Biochemist: Our target is a DUF982 domain-containing protein from an unclassified Mesorhizobium, possibly just one domain of it. The binder is a nanobody of 112 residues, and I number both chains sequentially.
Target sequence: MRCFSSPIYVRTDRPGLRHGVNHVKEAAEQLRKWSKRGPRWHKAMTLCQSALEGDPIDSQIVRKAFEAAAKEADMLFPSD
Starting nanobody: EVQLVESGGGLVQAGGSLRLSCVASGIDIENRMLAWYRQPPGNERDWVATIYGDRTDYADSVKGRFTVSRDNAKNTLYLQMNSLEPEDTATYYCWDDREWIWGQGTLVTVSS

This is the structural model for those sequences.
């Protein structure tokens, strides 16, 4: 399982607590939970699904798309 | 055993229209999110349109030209494509959010 170069931290249902997303499967699980699904959500979904289906996708491309989807959905947990 | 089967693609001249169909089996399309995507030759799959209940949403590049709809009795999703441009050339796929499953795709070629 290929990991992201560093985690993407997302909000949880508990204020102040974060969840670190470290790889494509975790990113896909998060995308399924989110109700705000704009263009960046759809891009991240297609990349995650392609990678899960075995296509040779660079995990950093998935990471970048997932971060954009998280920001779009207001789910990104700020670092520092 | 969920299957999505797209049809209706073909060669059309710029300015023309096509209607794509996606027949679903193994699921009931009512009350679930379904979407159309397209993959231009040599490029990534791009989102086109979403339908969920009475709500529809569209990528900016197709707003006003494309309309997504469904017929629950026929378990079929449609994409009406008007004012087609050569940049709309792609393989079009329908997609189900619950199962995360694609159809086989249907090729649309828009000639100038």
């Amino acid at each position: 399982m290929r990991c992201f170069s560093s985690p993407i931290y997302v909000r949880t249902d508990r204020p102040g607590l974060r969840h670190g997303v470290n790889h494509v499967k975790e990113a896909a699980e998060q995308l399924r939970k989110w109700s705000k699904r704009g263009p960046r959500w759809h891009k991240a979904m297609t990349l995650c699904q392609s990678a899960l289906e075995g296509d040779p996708i660079d995990s950093q491309i998935v990471r970048k798309a997932f971060e954009a989807a998280a920001k779009e959905a207001d789910m990104l947990f700020p670092s520092d | 055993e969920v299957q999505l089967v797209e049809s209706g693609g073909g060669l059309v001249q710029a300015g023309g229209s096509l209607r794509l169909s996606c027949v679903a089996s193994g699921i009931d399309i009512e009350n679930r999110m379904l979407a159309w995507y397209r993959q231009p030759p040599g490029n990534e799959r791009d989102w086109v349109a979403t339908i969920y209940g009475d709500r529809t949403d569209y990528a900016d590049s197709v707003k006003g030209r494309f309309t997504v709809s469904r017929d629950n009795a026929k378990n079929t999703l449609y994409l009406q494509m008007n004012s087609l441009e050569p940049e709309d050339t792609a393989t079009y796929y329908c997609w189900d959010d619950r199962e995360w499953i694609w159809g086989q795709g249907t090729l649309v070629t828009v000639s100038s």
Where does the nanobody sit?

Structural biologist: On a mostly helical surface of the target. Ala28 and Arg32 lie on one helical stretch, and Pro39, Trp41, His42, Lys43, Met45, Thr46, Cys48, Gln49, Leu52 and Glu53 on another, with Arg37 and Gly38 in the loop between. So the site mixes greasy patches with positive charge. In the nanobody, Trp95 and Trp100 of CDR3 cover Met45 and Gln49, while Asp97 forms a salt bridge with target Arg37. Everything here, structures and binding changes alike, is computed by a model that scores predicted interfaces; nothing is measured.

Biochemist: Take CDR2 and CDR3 together. Does the double swap Thr50His plus Arg98Lys improve binding to the target?

Structural biologist: Yes, predicted binding improves, so this mutant becomes the parent sequence. Thr50 only grazes target His42, whereas His50 packs against Arg37 and His42 and hydrogen-bonds to His42. Position 98 goes the other way: Arg98 has a backbone hydrogen bond to target Arg32, and Lys98 makes only slight contact there. The larger, aromatic histidine plausibly helps, but the swaps come together, so neither can claim the gain.

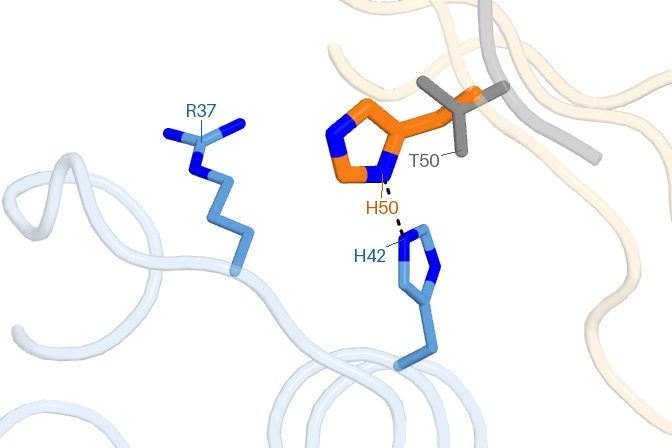
Close-up of Thr50His, with the old side chain in gray, the new one in orange and target residues Arg37 and His42 in blue. These views use one predicted model apiece and draw its polar contacts as dashes; some don't hold up in repeat predictions, and the text doesn't count them.

Biochemist: Asp57 is also in CDR2, near target Arg37 and Gly38. Is the effect of Asp57Lys on affinity positive, negative, or null?

Structural biologist: Negative, and strongly so by prediction; the parent sequence stays. Asp57 has only light contact with Arg37 and Gly38, yet with Lys57 the model no longer settles on a reliable placement. A likely reason is charge: the swap puts a positive side chain near a positive arginine.

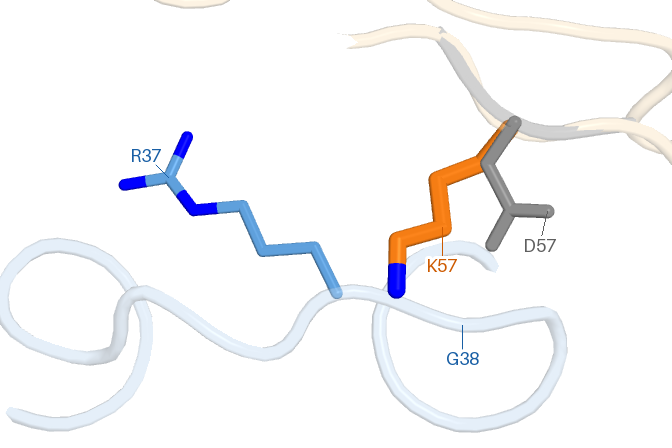
Close-up of Asp57Lys, with the mutant laid onto the earlier design's pose, near target residues Arg37 and Gly38.

Biochemist: Tyr52, another CDR2 residue, packs against target Arg37 in the parent sequence. Could Tyr52Asn boost the binder's hold on the target?

Structural biologist: Yes, binding is predicted to improve, and the mutant becomes the parent sequence. That is surprising, because Asn52 has no steady contact with the target. Nearby, Met33 of CDR1 shifts its packing from His42 to Arg37. Those contacts don't really explain the gain; all they suggest is that tyrosine's packing is dispensable here.

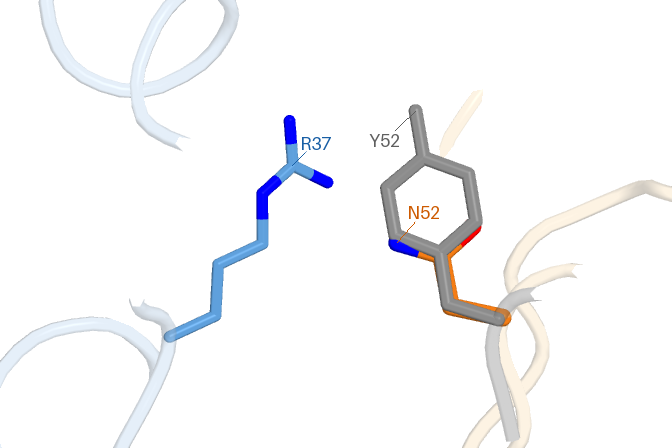
Close-up of Tyr52Asn beside target residue Arg37.

Biochemist: Now CDR3. Asp97 has a salt bridge with target Arg37 and a backbone hydrogen bond to Arg32. Does Asp97Val reduce the binder's affinity for the target?

Structural biologist: Yes, affinity is predicted to fall sharply, so the parent sequence stands. Val97 loses both interactions and packs on His42 and Lys43 instead, in a different overall pose. Valine carries no charge, so it can't answer the arginines, which probably accounts for much of the loss.

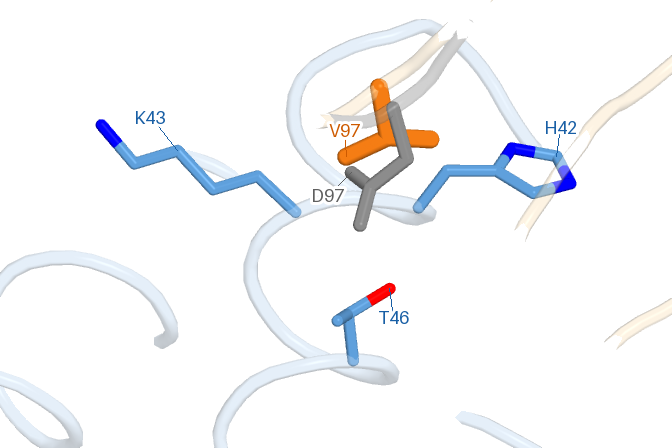
Close-up of Asp97Val, with the old binder laid onto the new pose, near target residues His42, Lys43 and Thr46.

Biochemist: Next, a pair: Ala35Ile in CDR1, close to target His42, and Asp57Ser in CDR2. Does it improve binding to the target?

Structural biologist: No, it makes predicted binding much worse, and the parent sequence is kept. Ala35 and Asp57 each touch the target only lightly, at His42 and Arg37 respectively, but the mutant has no dependable pose. Isoleucine is bulkier than alanine, and serine lacks aspartate's charge. Either change could hurt, and this mutant can't separate them.

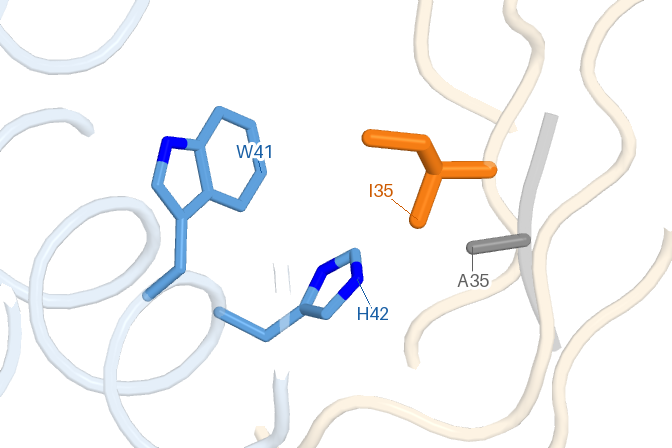
Close-up of Ala35Ile near target residues Trp41 and His42.

Biochemist: Trp100 in CDR3 looks central. It packs on target Ala28, Arg32, Met45, Gln49 and Leu52, and its backbone hydrogen-bonds to Gln49. Is the effect of Trp100Asp on affinity positive, negative, or null?

Structural biologist: Negative, by a wide predicted margin; the parent sequence remains. The model finds no trustworthy pose with Asp100. Aspartate is small and charged, so it probably can't replace a broad aromatic surface over Met45 and Leu52.

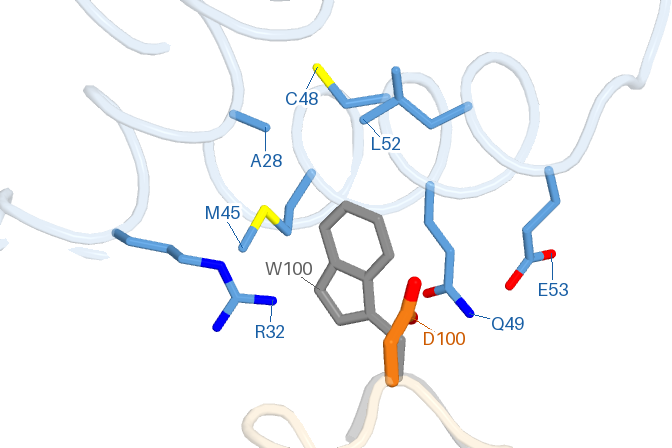
Close-up of Trp100Asp, with the mutant laid onto the earlier design's pose, among target residues Ala28, Arg32, Met45, Cys48, Gln49, Leu52 and Glu53.

Biochemist: Could Asp57Thr together with Asp97Tyr boost binding? One is in CDR2, the other in CDR3, and both aspartates are near target Arg37.

Structural biologist: No, the pair is predicted to weaken binding heavily, so the parent sequence carries on. Neither new side chain is placed reliably. The mutant gives up two negative charges facing a positive part of the target, which is a reasonable explanation, though the share of each swap is unknown.

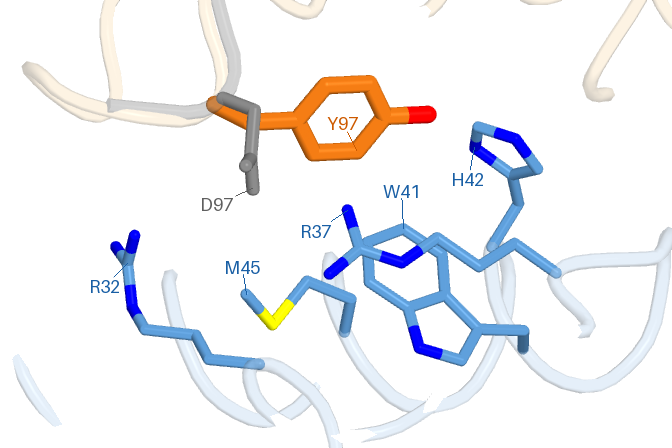
Close-up of Asp97Tyr, with the mutant laid onto the earlier design's pose, near target residues Arg32, Arg37, Trp41, His42 and Met45.

Biochemist: Does His50Ser plus Trp100His reduce the binder's affinity for the target? That changes the CDR2 histidine at Arg37 and His42 as well as the large CDR3 tryptophan.

Structural biologist: Yes, affinity is predicted to drop a long way, and the parent sequence holds. The model can't place either replacement with confidence. Both new side chains are smaller than the ones they replace, so lost packing is the likely cause, but the two effects can't be untangled.

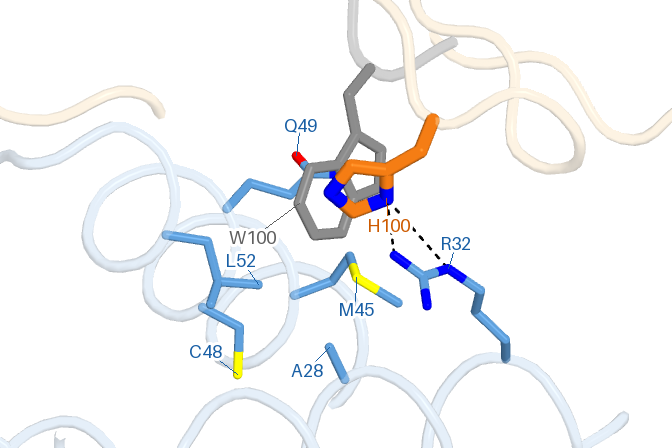
Close-up of Trp100His among target residues Ala28, Arg32, Met45, Cys48, Gln49 and Leu52.

Biochemist: Stay at that CDR3 position, but trade aromatic for aromatic. Does Trp100Phe improve binding to the target?

Structural biologist: No, predicted binding is far worse, and the parent sequence stays. Yet much survives: Phe100 still packs on Arg32, Met45 and Gln49 and keeps the backbone hydrogen bond to Gln49. What disappears is the packing on Ala28 and Leu52. Phenylalanine's smaller ring probably covers too little, although a few new contacts by Trp95 and Asp97 make the size of the loss hard to explain fully.

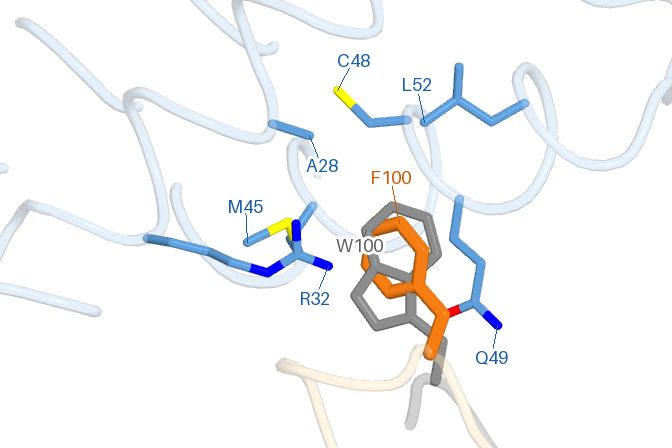
Close-up of Trp100Phe among target residues Ala28, Arg32, Met45, Cys48, Gln49 and Leu52.

Biochemist: Back to position 97 in CDR3, this time keeping the charge. Is the effect of Asp97Glu on affinity positive, negative, or null?

Structural biologist: Positive, by prediction, and the mutant becomes the parent sequence. Asp97 has a salt bridge with Arg37 alone; Glu97 has one with both Arg32 and Arg37, and the backbone hydrogen bond to Arg32 remains. Glutamate has the same charge on a longer side chain, which plausibly lets it engage both arginines. Trp95 also picks up packing on Thr46.

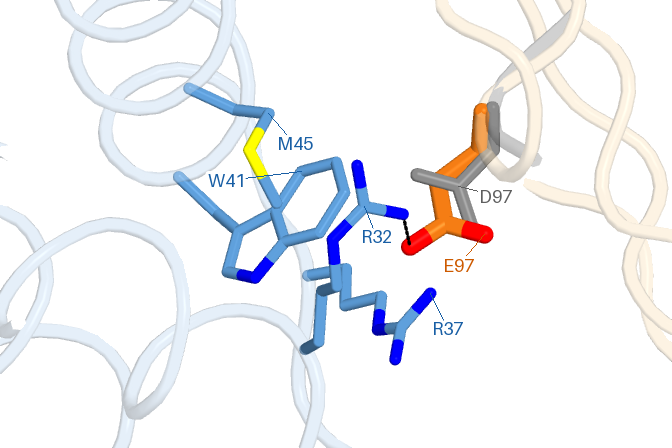
Close-up of Asp97Glu near target residues Arg32, Arg37, Trp41 and Met45.

Biochemist: There is also aromatic surface nearby, at target Trp41. Could Glu97Trp boost the binder's hold?

Structural biologist: No, binding is predicted to suffer, and by a lot; the parent sequence is unchanged. Trp97 has no reliable placement. The swap removes the negative charge that pairs with Arg32 and Arg37, and tryptophan's bulk probably doesn't make up for it.

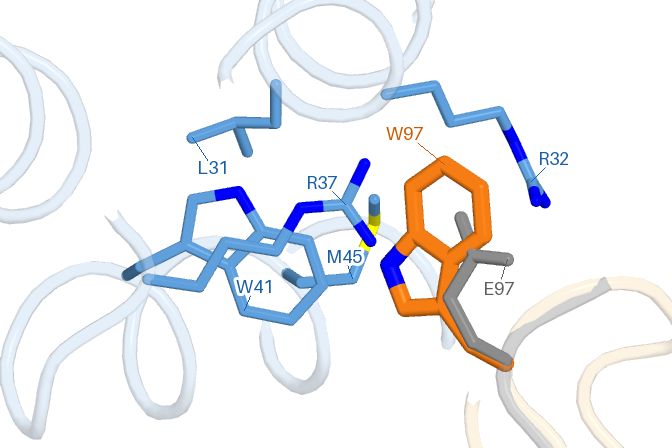
Close-up of Glu97Trp, with the mutant laid onto the earlier design's pose, near target residues Leu31, Arg32, Arg37, Trp41 and Met45.

Biochemist: Does Asn52Val with Glu97Asp reduce affinity for the target? Asn52 now grazes Arg37 from CDR2, and the second swap restores the shorter acid in CDR3.

Structural biologist: Yes, affinity is predicted to decrease, though less drastically than in many of the other mutants. The parent sequence stays. Asp97 keeps the salt bridge with Arg37 but loses the one with Arg32 and the backbone hydrogen bond there. Val52 has no steady contact. The shorter acid's reduced pairing probably contributes, but valine's share is unresolved.

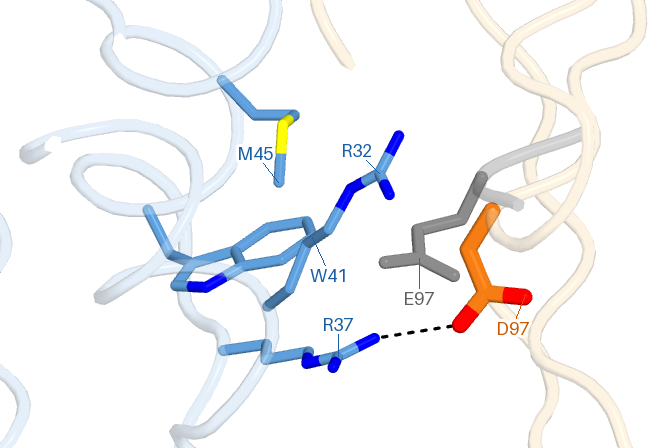
Close-up of Glu97Asp near target residues Arg32, Arg37, Trp41 and Met45.

Biochemist: What about an acid at the CDR2 position itself, facing Arg37? Does Asn52Asp improve binding to the target?

Structural biologist: No, it's predicted to be roughly neutral, so the parent sequence is retained. Asp52 grazes Arg37 just as Asn52 does. With no new salt bridge, the added charge seems to bring little.

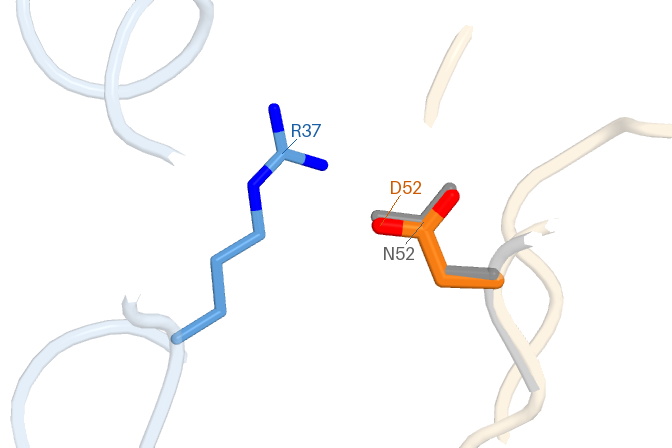
Close-up of Asn52Asp beside target residue Arg37.

Biochemist: Is the effect of Asp57Trp plus Ile101Ser positive, negative, or null? Asp57 is the CDR2 residue by Arg37; Ile101 is in CDR3 and lightly touches target Gln49.

Structural biologist: Negative, and a large loss by prediction, leaving the parent sequence in place. Neither replacement has a confident position. The mutant loses a negative charge near Arg37 and a greasy side chain near Gln49. Either may matter, and their effects can't be separated.

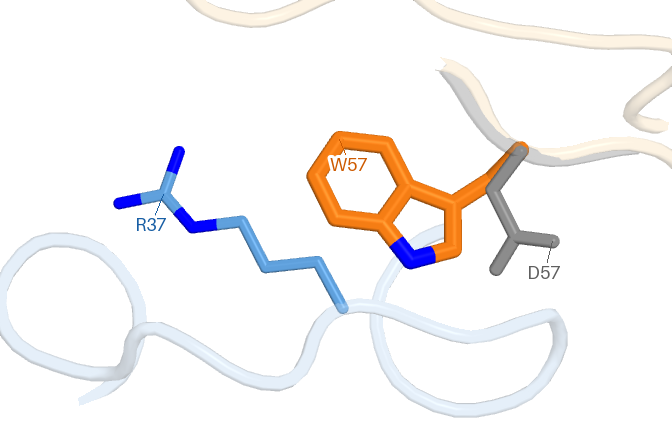
Close-up of Asp57Trp, with the mutant laid onto the earlier design's pose, near target residue Arg37.

Biochemist: Trp95, at the start of CDR3, packs on target Trp41, Met45 and Thr46 and hydrogen-bonds to Gln49. Could Trp95Phe boost binding?

Structural biologist: No, binding is predicted to weaken severely, and the parent sequence stands. The model gives Phe95 no dependable pose. Phenylalanine is aromatic too, but it is smaller and its side chain can't form hydrogen bonds like tryptophan's, so the link to Gln49 would probably be lost.

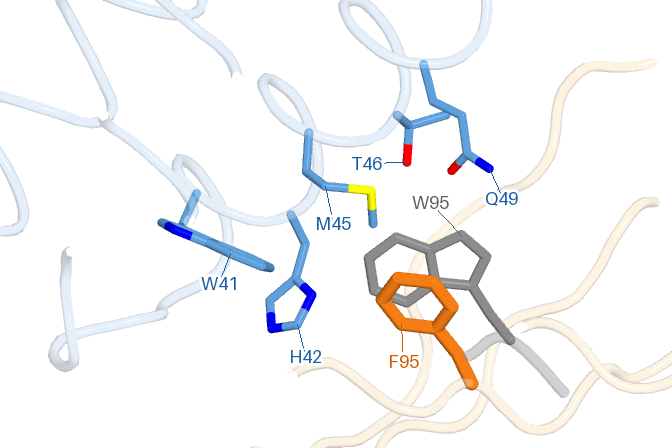
Close-up of Trp95Phe near target residues Trp41, His42, Met45, Thr46 and Gln49.

Biochemist: Does His50Thr reduce the binder's affinity for the target? It restores the original CDR2 residue while leaving everything else alone.

Structural biologist: Yes, affinity is predicted to fall steeply, so the parent sequence is kept. Thr50 still hydrogen-bonds to His42 but loses the packing on Arg37 and His42. Glu97 also loses its backbone hydrogen bond to Arg32. Since this is a single swap, it ties a large predicted benefit to His50 in this background, probably through its larger aromatic surface.

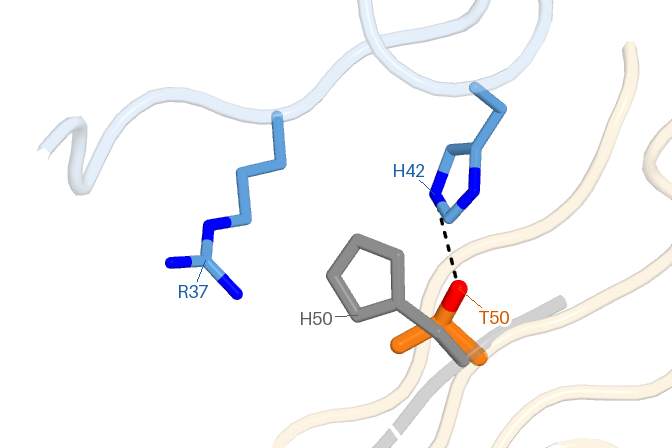
Close-up of His50Thr near target residues Arg37 and His42.

Biochemist: So which sequence finishes as the best?

Structural biologist: The parent sequence carrying Thr50His, Tyr52Asn, Asp97Glu and Arg98Lys. It is predicted to bind far better than the starting nanobody, with a confident interface, but whether it really binds is unknown.
Final nanobody: EVQLVESGGGLVQAGGSLRLSCVASGIDIENRMLAWYRQPPGNERDWVAHINGDRTDYADSVKGRFTVSRDNAKNTLYLQMNSLEPEDTATYYCWDEKEWIWGQGTLVTVSS

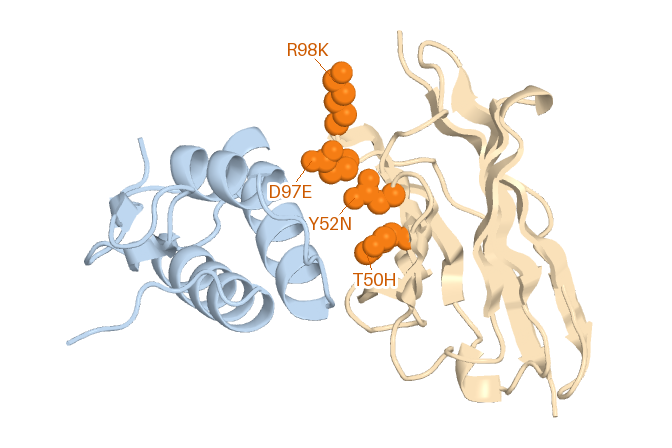
The whole final complex, with the target in pale blue, the binder in pale orange and the side chains that differ from the start as orange spheres.

Biochemist: What does this target want from a binder, then?

Structural biologist: The predictions favor large aromatics in CDR3. Tryptophan at 95 covers Trp41, Met45 and Thr46 and bonds to Gln49; tryptophan at 100 spans Ala28 to Leu52. Even phenylalanine is predicted to fall well short at either position. Between them, position 97 needs an acid facing Arg32 and Arg37, with glutamate preferred to aspartate; valine and tryptophan score poorly there, as does tyrosine in a paired mutant. At position 50, histidine is favored for packing on Arg37 and His42. Position 52 is more tolerant: asparagine beats tyrosine, aspartate matches it, and valine remains unresolved. Aspartate at 57 is best left alone. Lysine there is clearly unfavorable, while serine, threonine and tryptophan were tried only alongside other swaps. The benefit of Lys98 is likewise unproven. Above all, the predictions advise against placing positive charge at 57 near Arg37, shrinking the CDR3 tryptophans or neutralizing the acid at 97.